User: The target is an ester cyclase from Catellatospora bangladeshensis, possibly just one domain of it, and the binder is a 78-residue minibinder.

Target sequence: MTNDEVARNLQTMDELDFRAWNGADWHGSFARCHTDDVVVELHGQPRTHGIDEHIDAMKAIVDSAGGTPPQVASHPIAFGSGEWTCVVGEFEDGRRMVTIAKWRDGAIAEEHIWL

Starting binder sequence: SSKEDKKFLKELVEFLKDAMKDAPENFSDENLEKLVRLFRAMIESDIKNDDDEDAEEVEKALEELEELAEEIKEERRR

Predicted structure:
Amino acid sequence: MTNDEVARNLQTMDELDFRAWNGADWHGSFARCHTDDVVVELHGQPRTHGIDEHIDAMKAIVDSAGGTPPQVASHPIAFGSGEWTCVVGEFEDGRRMVTIAKWRDGAIAEEHIWL
Amino acid sequence: SSKEDKKFLKELVEFLKDAMKDAPENFSDENLEKLVRLFRAMIESDIKNDDDEDAEEVEKALEELEELAEEIKEERRR
């Protein structure tokens, strides 16, 4: 994994949070940021396999939050090394999120989220 | 499984150590402190009731991460 690839993956993390998630663009940019076979662990929830299960799980979170995605305001910490990235996100209401992703061909193949 | 979960947690700590070693200039003192505290809180929550050898390995990796962050901050003061 080159430094340019890590930088592109970090840009894709920005697109994932600030456009896809914040805009609920599930079958557009949200899906494109992940591999079809992505494995996602949102700590406290069952692990999902494949992008369709991941989208369904994220929609369920949005529904439980009142129908609007909690808005990610910034990534105060973002870095990558090799095939991994780590982002600490901050929501508009001040809550924090940690997302750790393993990448394959410019898309997320494994994703781990702590809220 | 619990064993696979701890293997993954150790891999996460090693990733962070590698990132900090490879490009320490990308991390401010404040961000080093925040990341280390955050990773400890996250990982301790995942292993808090486990006393097995795998949990001890994760704890040792966390301690090494904390030492590395302190070493980086100390080097900046020289």
């Amino acid at each position: 994994m080159t430094n340019d690839e890590v930088a592109r993956n970090l840009q894709t993390m920005d697109e994932l949070d600030f456009r896809a998630w914040n805009g609920a663009d599930w079958h557009g940019s949200f899906a494109r940021c992940h591999t079809d076979d992505v494995v996602v662990e949102l700590h406290g929830q069952p692990r999902t396999h494949g992008i369709d299960e991941h989208i369904d799980a994220m929609k369920a979170i949005v529904d439980s939050a009142g129908g609007t995605p909690p808005q990610v305001a910034s990534h105060p910490i973002a870095f990558g090394s090799g095939e991994w990235t780590c982002v600490v996100g901050e929501f508009e209401d001040g809550r924090r999120m940690v997302t750790i992703a393993k990448w394959r061909d410019g898309a997320i193949a494994e994703e781990h989220i702590w809220l | 499984s619990s064993k696979e979960d701890k293997k993954f947690l150790k891999e996460l700590v090693e990733f962070l150590k590698d990132a900090m070693k490879d490009a320490p200039e990308n991390f401010s003192d404040e961000n080093l402190e925040k990341l280390v505290r955050l990773f400890r809180a996250m990982i301790e929550s995942d292993i808090k009731n486990d006393d097995d050898e795998d949990a001890e390995e994760v704890e040792k990796a966390l301690e090494e991460l904390e030492e590395l962050a302190e070493e980086i901050k100390e080097e900046r003061r020289r």

What is the site like?

Expert: It is mostly a surface of strands, with hydrophobic target residues such as Phe79, Trp84, Ile100 and Trp114 alongside polar and charged ones. The binder's first two helices lie against it. Every structure and binding outcome here is a prediction from modeling, with nothing measured. Each variant swaps binder residues in the baseline, the best design so far.

User: Where does the Lys3Glu variant land relative to the starting baseline?

Expert: Below it, by prediction. Lys3, in helix 1, has no lasting contact with the target, yet with glutamate there the binder cannot be placed confidently. The contacts don't explain this.

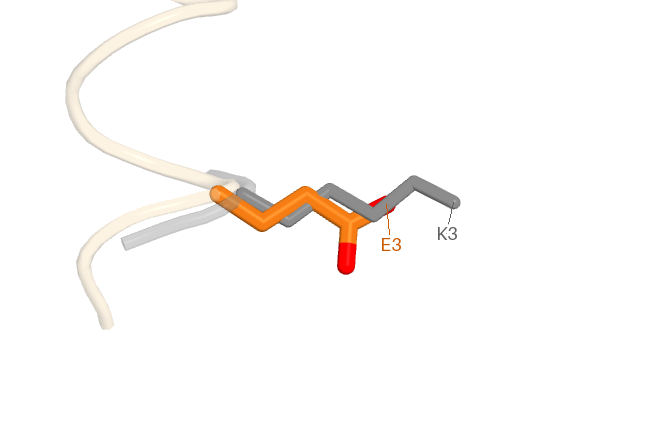
Lys3Glu overlaid on the baseline pose, with the old side chain gray and the new orange; target residues, blue in these close-ups, are too distant to appear. In every panel, a dashed line is a polar contact in that particular model; a bond that most other predictions lack is treated as absent in the text.

User: Does Ala19Gly improve recognition of the target?

Expert: No, predicted recognition worsens. Ala19 in helix 1 rests against the target's Phe79, and the variant has no reliable pose. Glycine removes the methyl group and tends to loosen helices, either of which could matter.

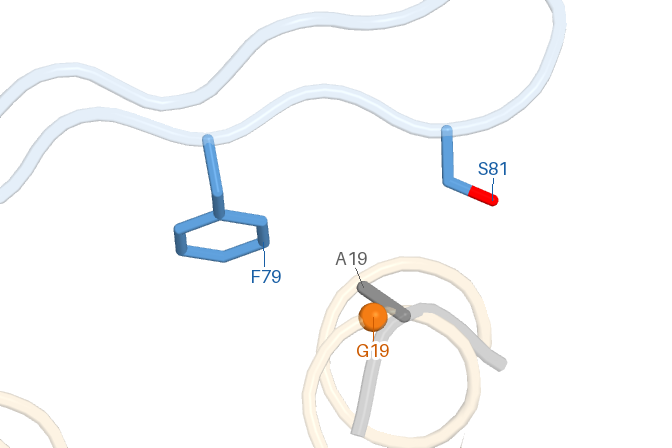
Ala19Gly beside target Phe79 and Ser81.

User: Does the variant with Phe15Tyr, Phe27Val, Met42Trp and Asp46Tyr retain less affinity than the baseline?

Expert: Yes, it is predicted to retain less, and its placement is uncertain. In the baseline, Phe15 lies across the target's Phe79 to Ser81 and Trp84 to Cys86. The binder's loop residue Phe27 also meets Phe79, while Met42 touches target Val98 and Trp114, and Asp46 grazes target His43 and Trp114. No single swap can be blamed.

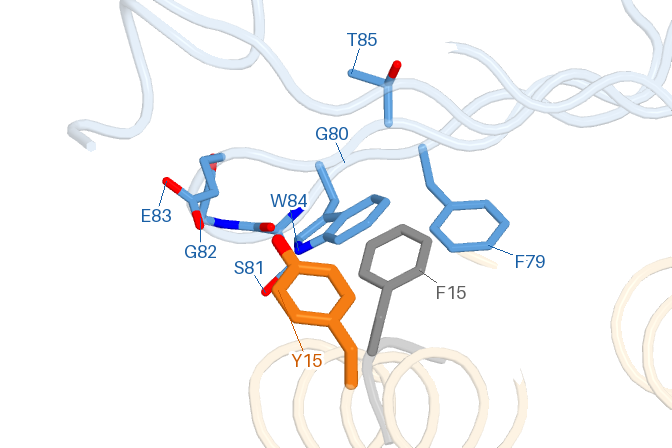
Phe15Tyr overlaid on the baseline pose, with target residues Phe79 through Thr85.

User: Where does Leu12Lys land?

Expert: Below the baseline in the predictions, without a dependable pose. Leu12 in helix 1 nestles against the target's Ile100 and Trp114. Lysine would put a charge among those nonpolar side chains, probably at the cost of shedding its water.

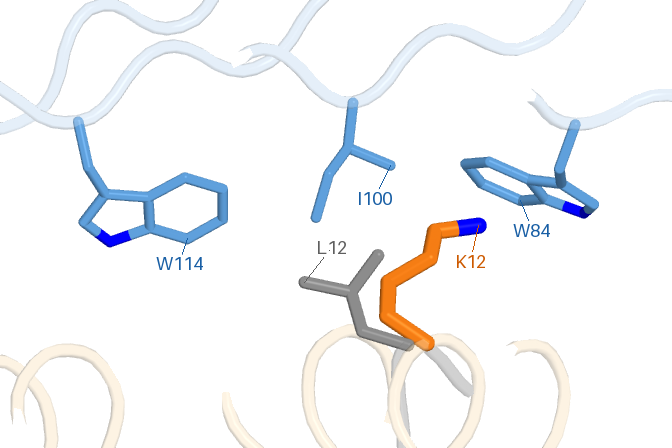
Leu12Lys overlaid on the baseline pose, near target Trp84, Ile100 and Trp114.

User: Is recognition better with Leu16Trp?

Expert: No, it is expected to be worse. Leu16 is another helix 1 contact for the target's Phe79, and the variant finds no convincing fit. Tryptophan is hydrophobic too, but its double ring may be too bulky here.

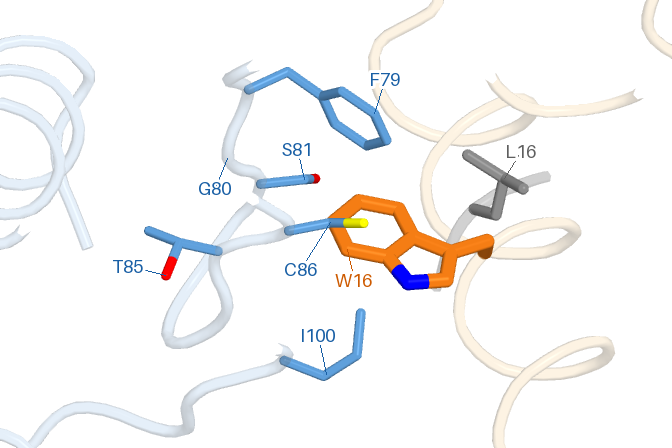
Leu16Trp with target residues including Phe79, Cys86 and Ile100.

User: Do Phe8Pro, Asn31Gln, Leu38Ile and Met42Ile together leave less affinity?

Expert: Yes, predicted affinity falls, and the pose is unresolved. Phe8 normally covers the target's Trp84, His112 and Trp114. From helix 2, Asn31 meets target Ile77, Leu38 meets Val88, and Met42 meets Val98 and Trp114. Proline could disrupt helix 1, and branched isoleucines might fit differently, but these effects can't be separated.

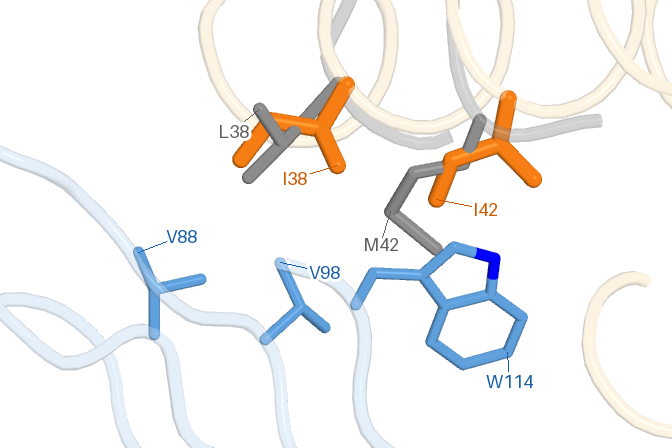
Met42Ile and Leu38Ile overlaid on the baseline pose, near target Val88, Val98 and Trp114.

User: How does Ala19Ile compare with the baseline?

Expert: It is predicted to land below it, with no trustworthy placement. Alanine already reaches the target's Phe79, so the larger, branched isoleucine may crowd that contact.

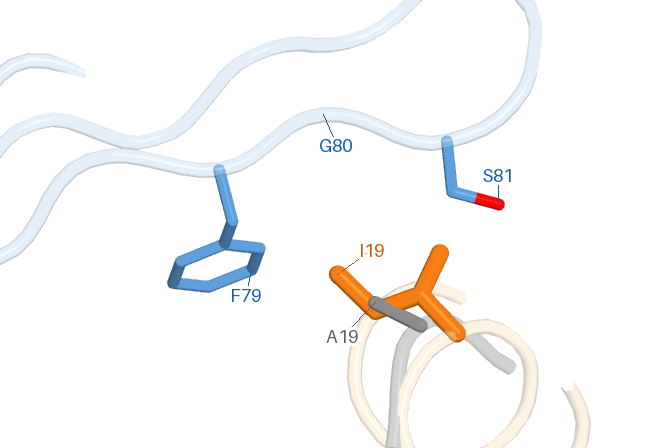
Ala19Ile overlaid on the baseline pose, beside target Phe79, Gly80 and Ser81.

User: Does combining Phe15Trp, Ala19Tyr, Asp22Thr and Asp46Phe improve recognition?

Expert: No, modeled recognition declines, and the binding position is unclear. Phe15 and Ala19 both touch the target's Phe79, so enlarging them together could overfill that area. Asp22 only brushes target Ser81, as Asp46 does His43 and Trp114. Any of these swaps might contribute.

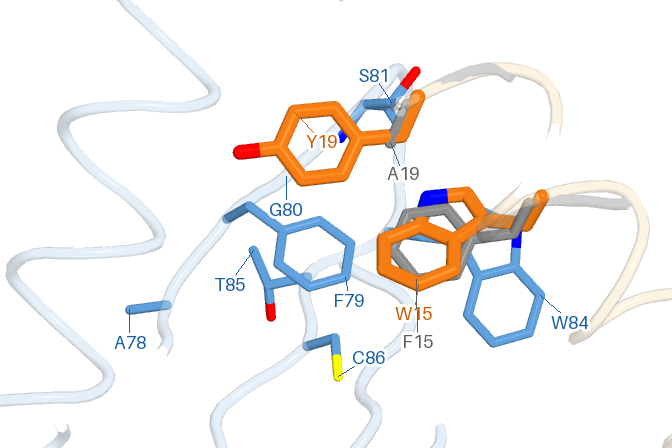
Phe15Trp and Ala19Tyr overlaid on the baseline pose, with target residues including Phe79, Ser81 and Trp84.

User: Does the variant with Phe15Met, Phe27Leu, Asn31Tyr and Phe39Met hold less affinity?

Expert: Yes, it is computed to hold less, and no firm pose emerges. It loses the rings of Phe15 and Phe27 around the target's Phe79, and that of Phe39 against target Cys86 and Ile100. Tyrosine also adds bulk where Asn31 meets target Ile77. Hydrophobicity alone may not replace the rings' shape, though no swap is isolated.

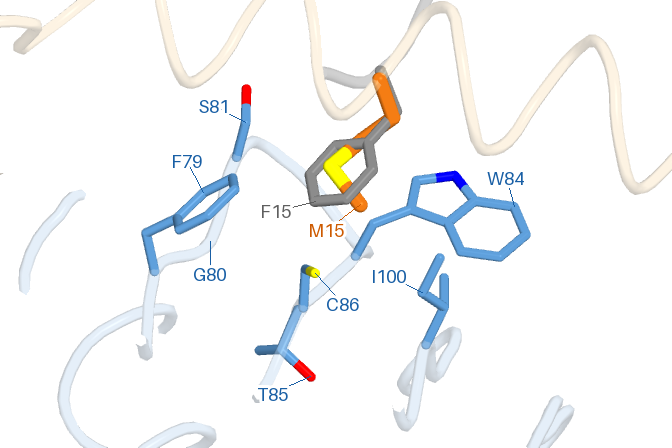
Phe15Met with target residues including Phe79, Trp84, Cys86 and Ile100.

User: Where does Met42Tyr fall?

Expert: Below the baseline, according to the prediction, and it can't be positioned with confidence. Methionine's flexible chain fits against the target's Val98 and Trp114. A rigid ring with a polar tip may suit that space poorly.

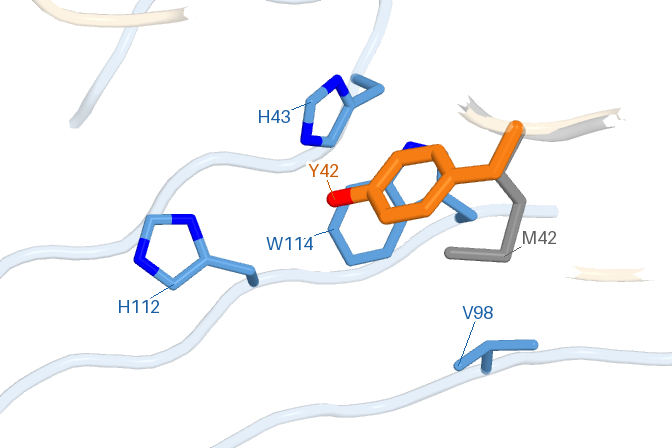
Met42Tyr overlaid on the baseline pose, near target His43, Val98, His112 and Trp114.

User: Do Glu11Gln, Asp22Gly, Phe27Ala and Asp46Phe give better recognition?

Expert: No, predicted recognition is poorer, with the pose left in doubt. Glu11 leans on the target's Trp84 and Phe27 on its Phe79, while both aspartates make only glancing contacts. Losing the Phe27 ring is one possible cause, but so are removing three negative charges and putting glycine in helix 1.

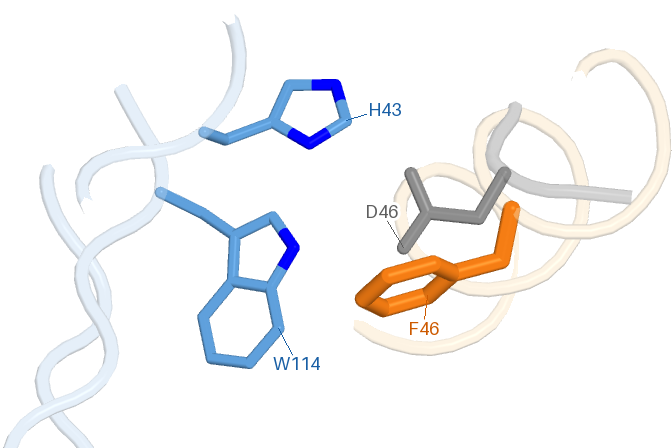
Asp46Phe beside target His43 and Trp114.

User: Does Ala19Leu retain less affinity?

Expert: Yes, less is expected, again with no secure placement. Leucine suits helices well, so the likelier trouble is its size where alanine meets the target's Phe79. With the glycine and isoleucine results, this suggests a gap that a methyl group just fills.

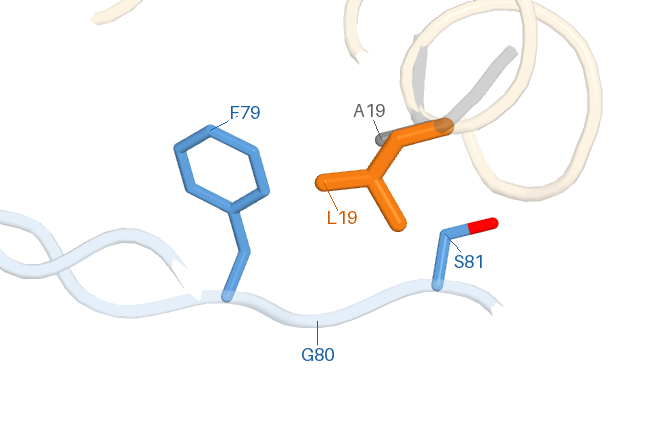
Ala19Leu overlaid on the baseline pose, beside target Phe79, Gly80 and Ser81.

User: Where does the variant with Phe8Ser, Phe15Asn, Ala19Ser and Asn31Tyr land?

Expert: It is predicted below the baseline and has no settled pose. Small polar groups replace the helix 1 side chains that cover the target's Phe79, Trp84 and Trp114, and the contact with target Ile77 gets a bulkier residue. Lost hydrophobic packing is a plausible cause, though it can't be pinned on one position.

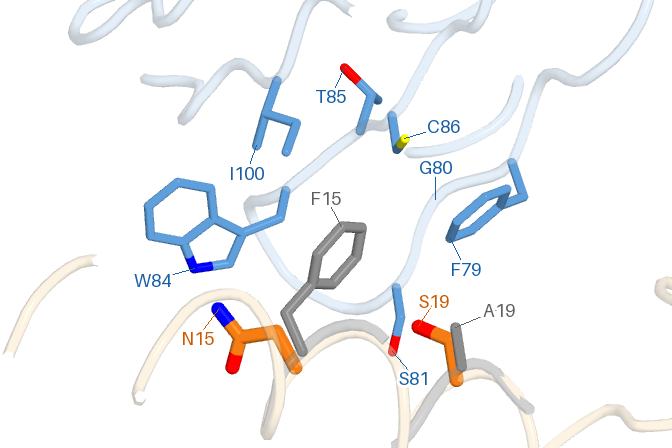
Phe15Asn and Ala19Ser overlaid on the baseline pose, with target residues including Phe79, Trp84 and Ile100.

User: Does Lys34Glu improve recognition?

Expert: Yes, predicted recognition improves greatly. Lys34 in helix 2 touches the target's Ile77 but sits near its Arg96, positive beside positive. Glutamate keeps the Ile77 contact and forms a salt bridge with Arg96. Turning repulsion into attraction probably accounts for the gain. This variant becomes the baseline.

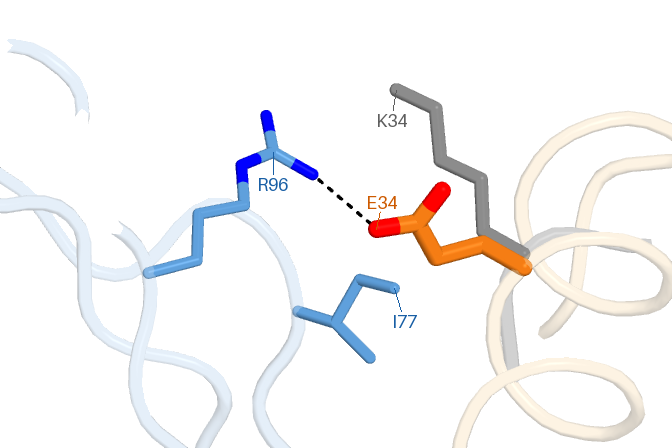
Lys34Glu with target Ile77 and Arg96.

User: Does adding Ala19Arg leave less affinity than this baseline has?

Expert: Yes, far less by prediction, and the pose becomes unreliable. A long, charged side chain replaces the methyl group against the target's Phe79, which fits the inference that this spot is tight and nonpolar.

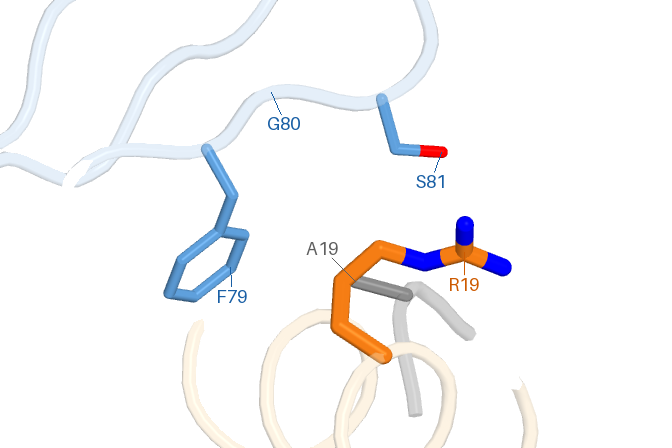
Ala19Arg beside target Phe79, Gly80 and Ser81.

User: Where does Met42Gln stand?

Expert: Far below the baseline in the model, with no credible placement. Glutamine is about as long as methionine, but would present a polar amide to the target's Val98 and Trp114. Taken with the tyrosine result, this suggests the position needs both flexibility and nonpolar character.

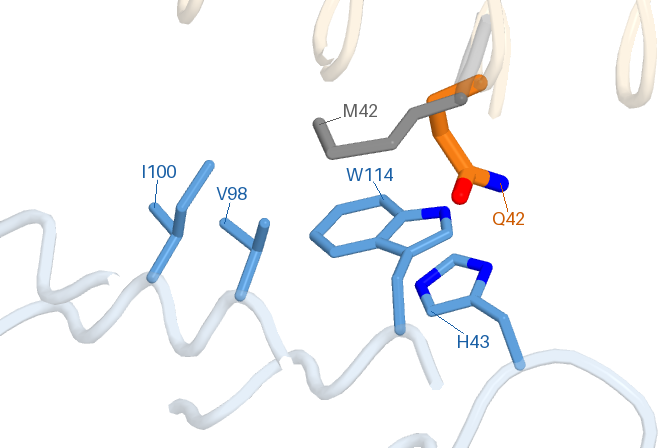
Met42Gln overlaid on the baseline pose, near target His43, Val98, Ile100 and Trp114.

User: Is recognition improved by Phe27Ala, Leu35Lys, Phe39Ile and Met42Leu?

Expert: No, it is predicted to be much worse, and the binder's position is undetermined. Leu35 lies against the target's Ile77 and Phe79, an unpromising place for a charge. The other swaps shrink or reshape contacts with target Phe79, Cys86, Ile100, Val98 and Trp114. Their separate shares are unknown.

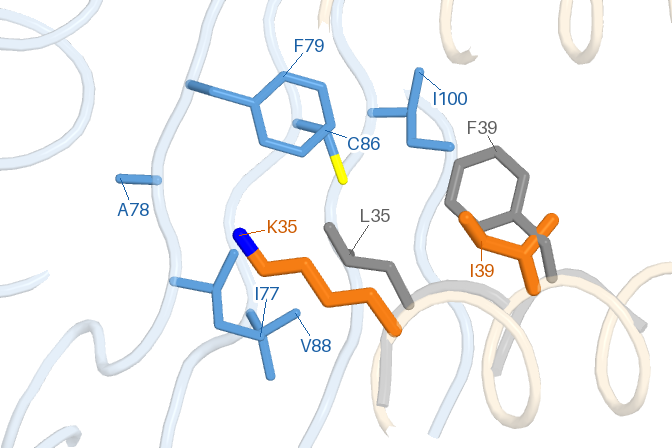
Leu35Lys and Phe39Ile overlaid on the baseline pose, with target residues including Ile77, Phe79, Cys86 and Ile100.

User: Does Phe8Leu retain less affinity?

Expert: No, it is predicted to hold more. In this baseline, Phe8 touches the target's Trp84 and His112, whereas leucine keeps only His112. Meanwhile the binder's Glu11 gains contact with Trp84 and its Phe15 reaches target Ile100, although Glu11 also nears the like-charged target Glu83. A smaller side chain that is still hydrophobic and helix-friendly may let helix 1 seat better. The swap joins Lys34Glu in the baseline.

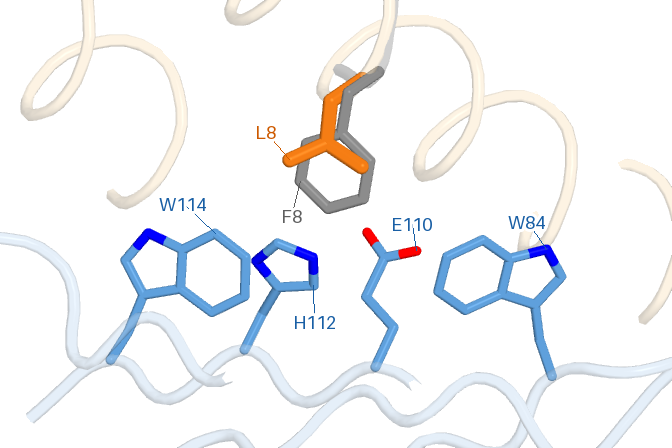
Phe8Leu with target Trp84, Glu110, His112 and Trp114.

User: Where does the variant with Asn31Gln, Phe39Trp, Asp46Glu and Lys60Arg land?

Expert: Above the baseline, by prediction. Gln31 keeps the contact with the target's Ile77, and Trp39 keeps those with its Cys86 and Ile100, perhaps filling the space better. Glu46 still hydrogen-bonds to target His43, but loses aspartate's packing there and its hydrogen bond to Trp114. Position 60, in helix 3, has no consistent target contact either way.

Elsewhere, the binder's Glu11 gains a salt bridge with target Lys102, while its Leu38 loses target Val88 and its Met42 loses Val98. No swap can be credited individually, and all four carry forward.

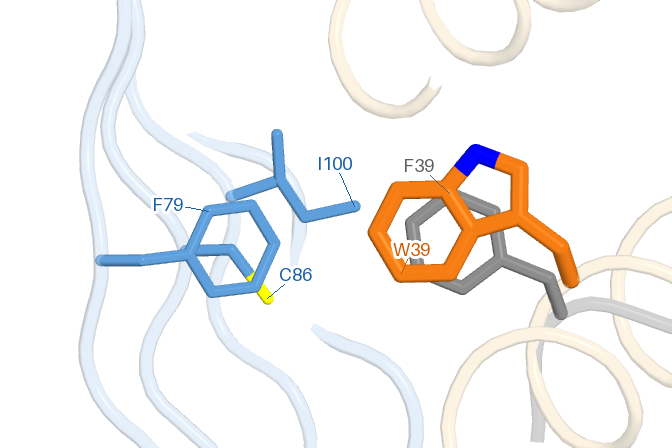
Phe39Trp with target Phe79, Cys86 and Ile100.

User: Which design is best overall?

Expert: That last variant, which carries Phe8Leu, Asn31Gln, Lys34Glu, Phe39Trp, Asp46Glu and Lys60Arg. It is predicted to bind far better than the start, and its interface is modeled with confidence.

Final binder sequence: SSKEDKKLLKELVEFLKDAMKDAPENFSDEQLEELVRLWRAMIESEIKNDDDEDAEEVERALEELEELAEEIKEERRR

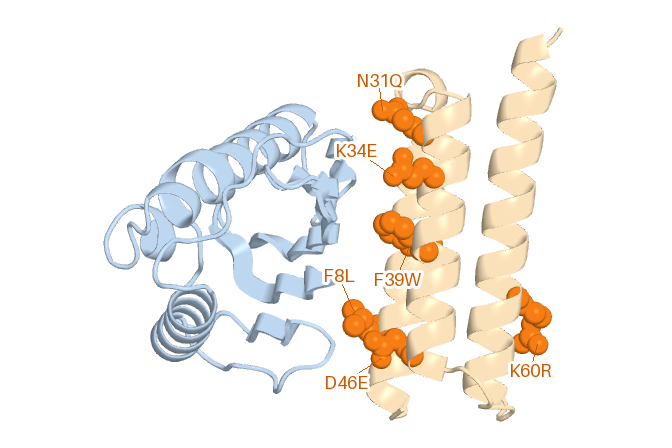
The final complex, with the target pale blue, the binder pale orange and the side chains that differ from the start as orange spheres.

User: What does this target want from a binder?

Expert: The predictions favor a closely fitted hydrophobic center. The binder's Phe15, Leu16, Ala19, Phe27 and Leu35 gather around the target's Phe79. Binder Leu12, Trp39 and Met42 meet target Ile100, with Met42 also on Trp114, and binder Leu38 covers target Val98. Single swaps support alanine at 19, leucine at 8, 12 and 16, and methionine at 42. The case for aromatic rings at 15, 27 and 39 is weaker, since those positions change only in combinations.

Around that center, the predictions favor complementary charges, most clearly glutamate at binder position 34 facing the target's Arg96. The best design also pairs its Asp5 with target Arg47, its Glu11 with target Lys102, and its Glu46 with target His43 through a hydrogen bond.

They disfavor lysine at binder positions 12 and 34, glycine or bulky side chains at 19, tryptophan at 16, and a polar or rigid replacement at 42. Glutamate at 3 also fares worse, for reasons the contacts don't reveal.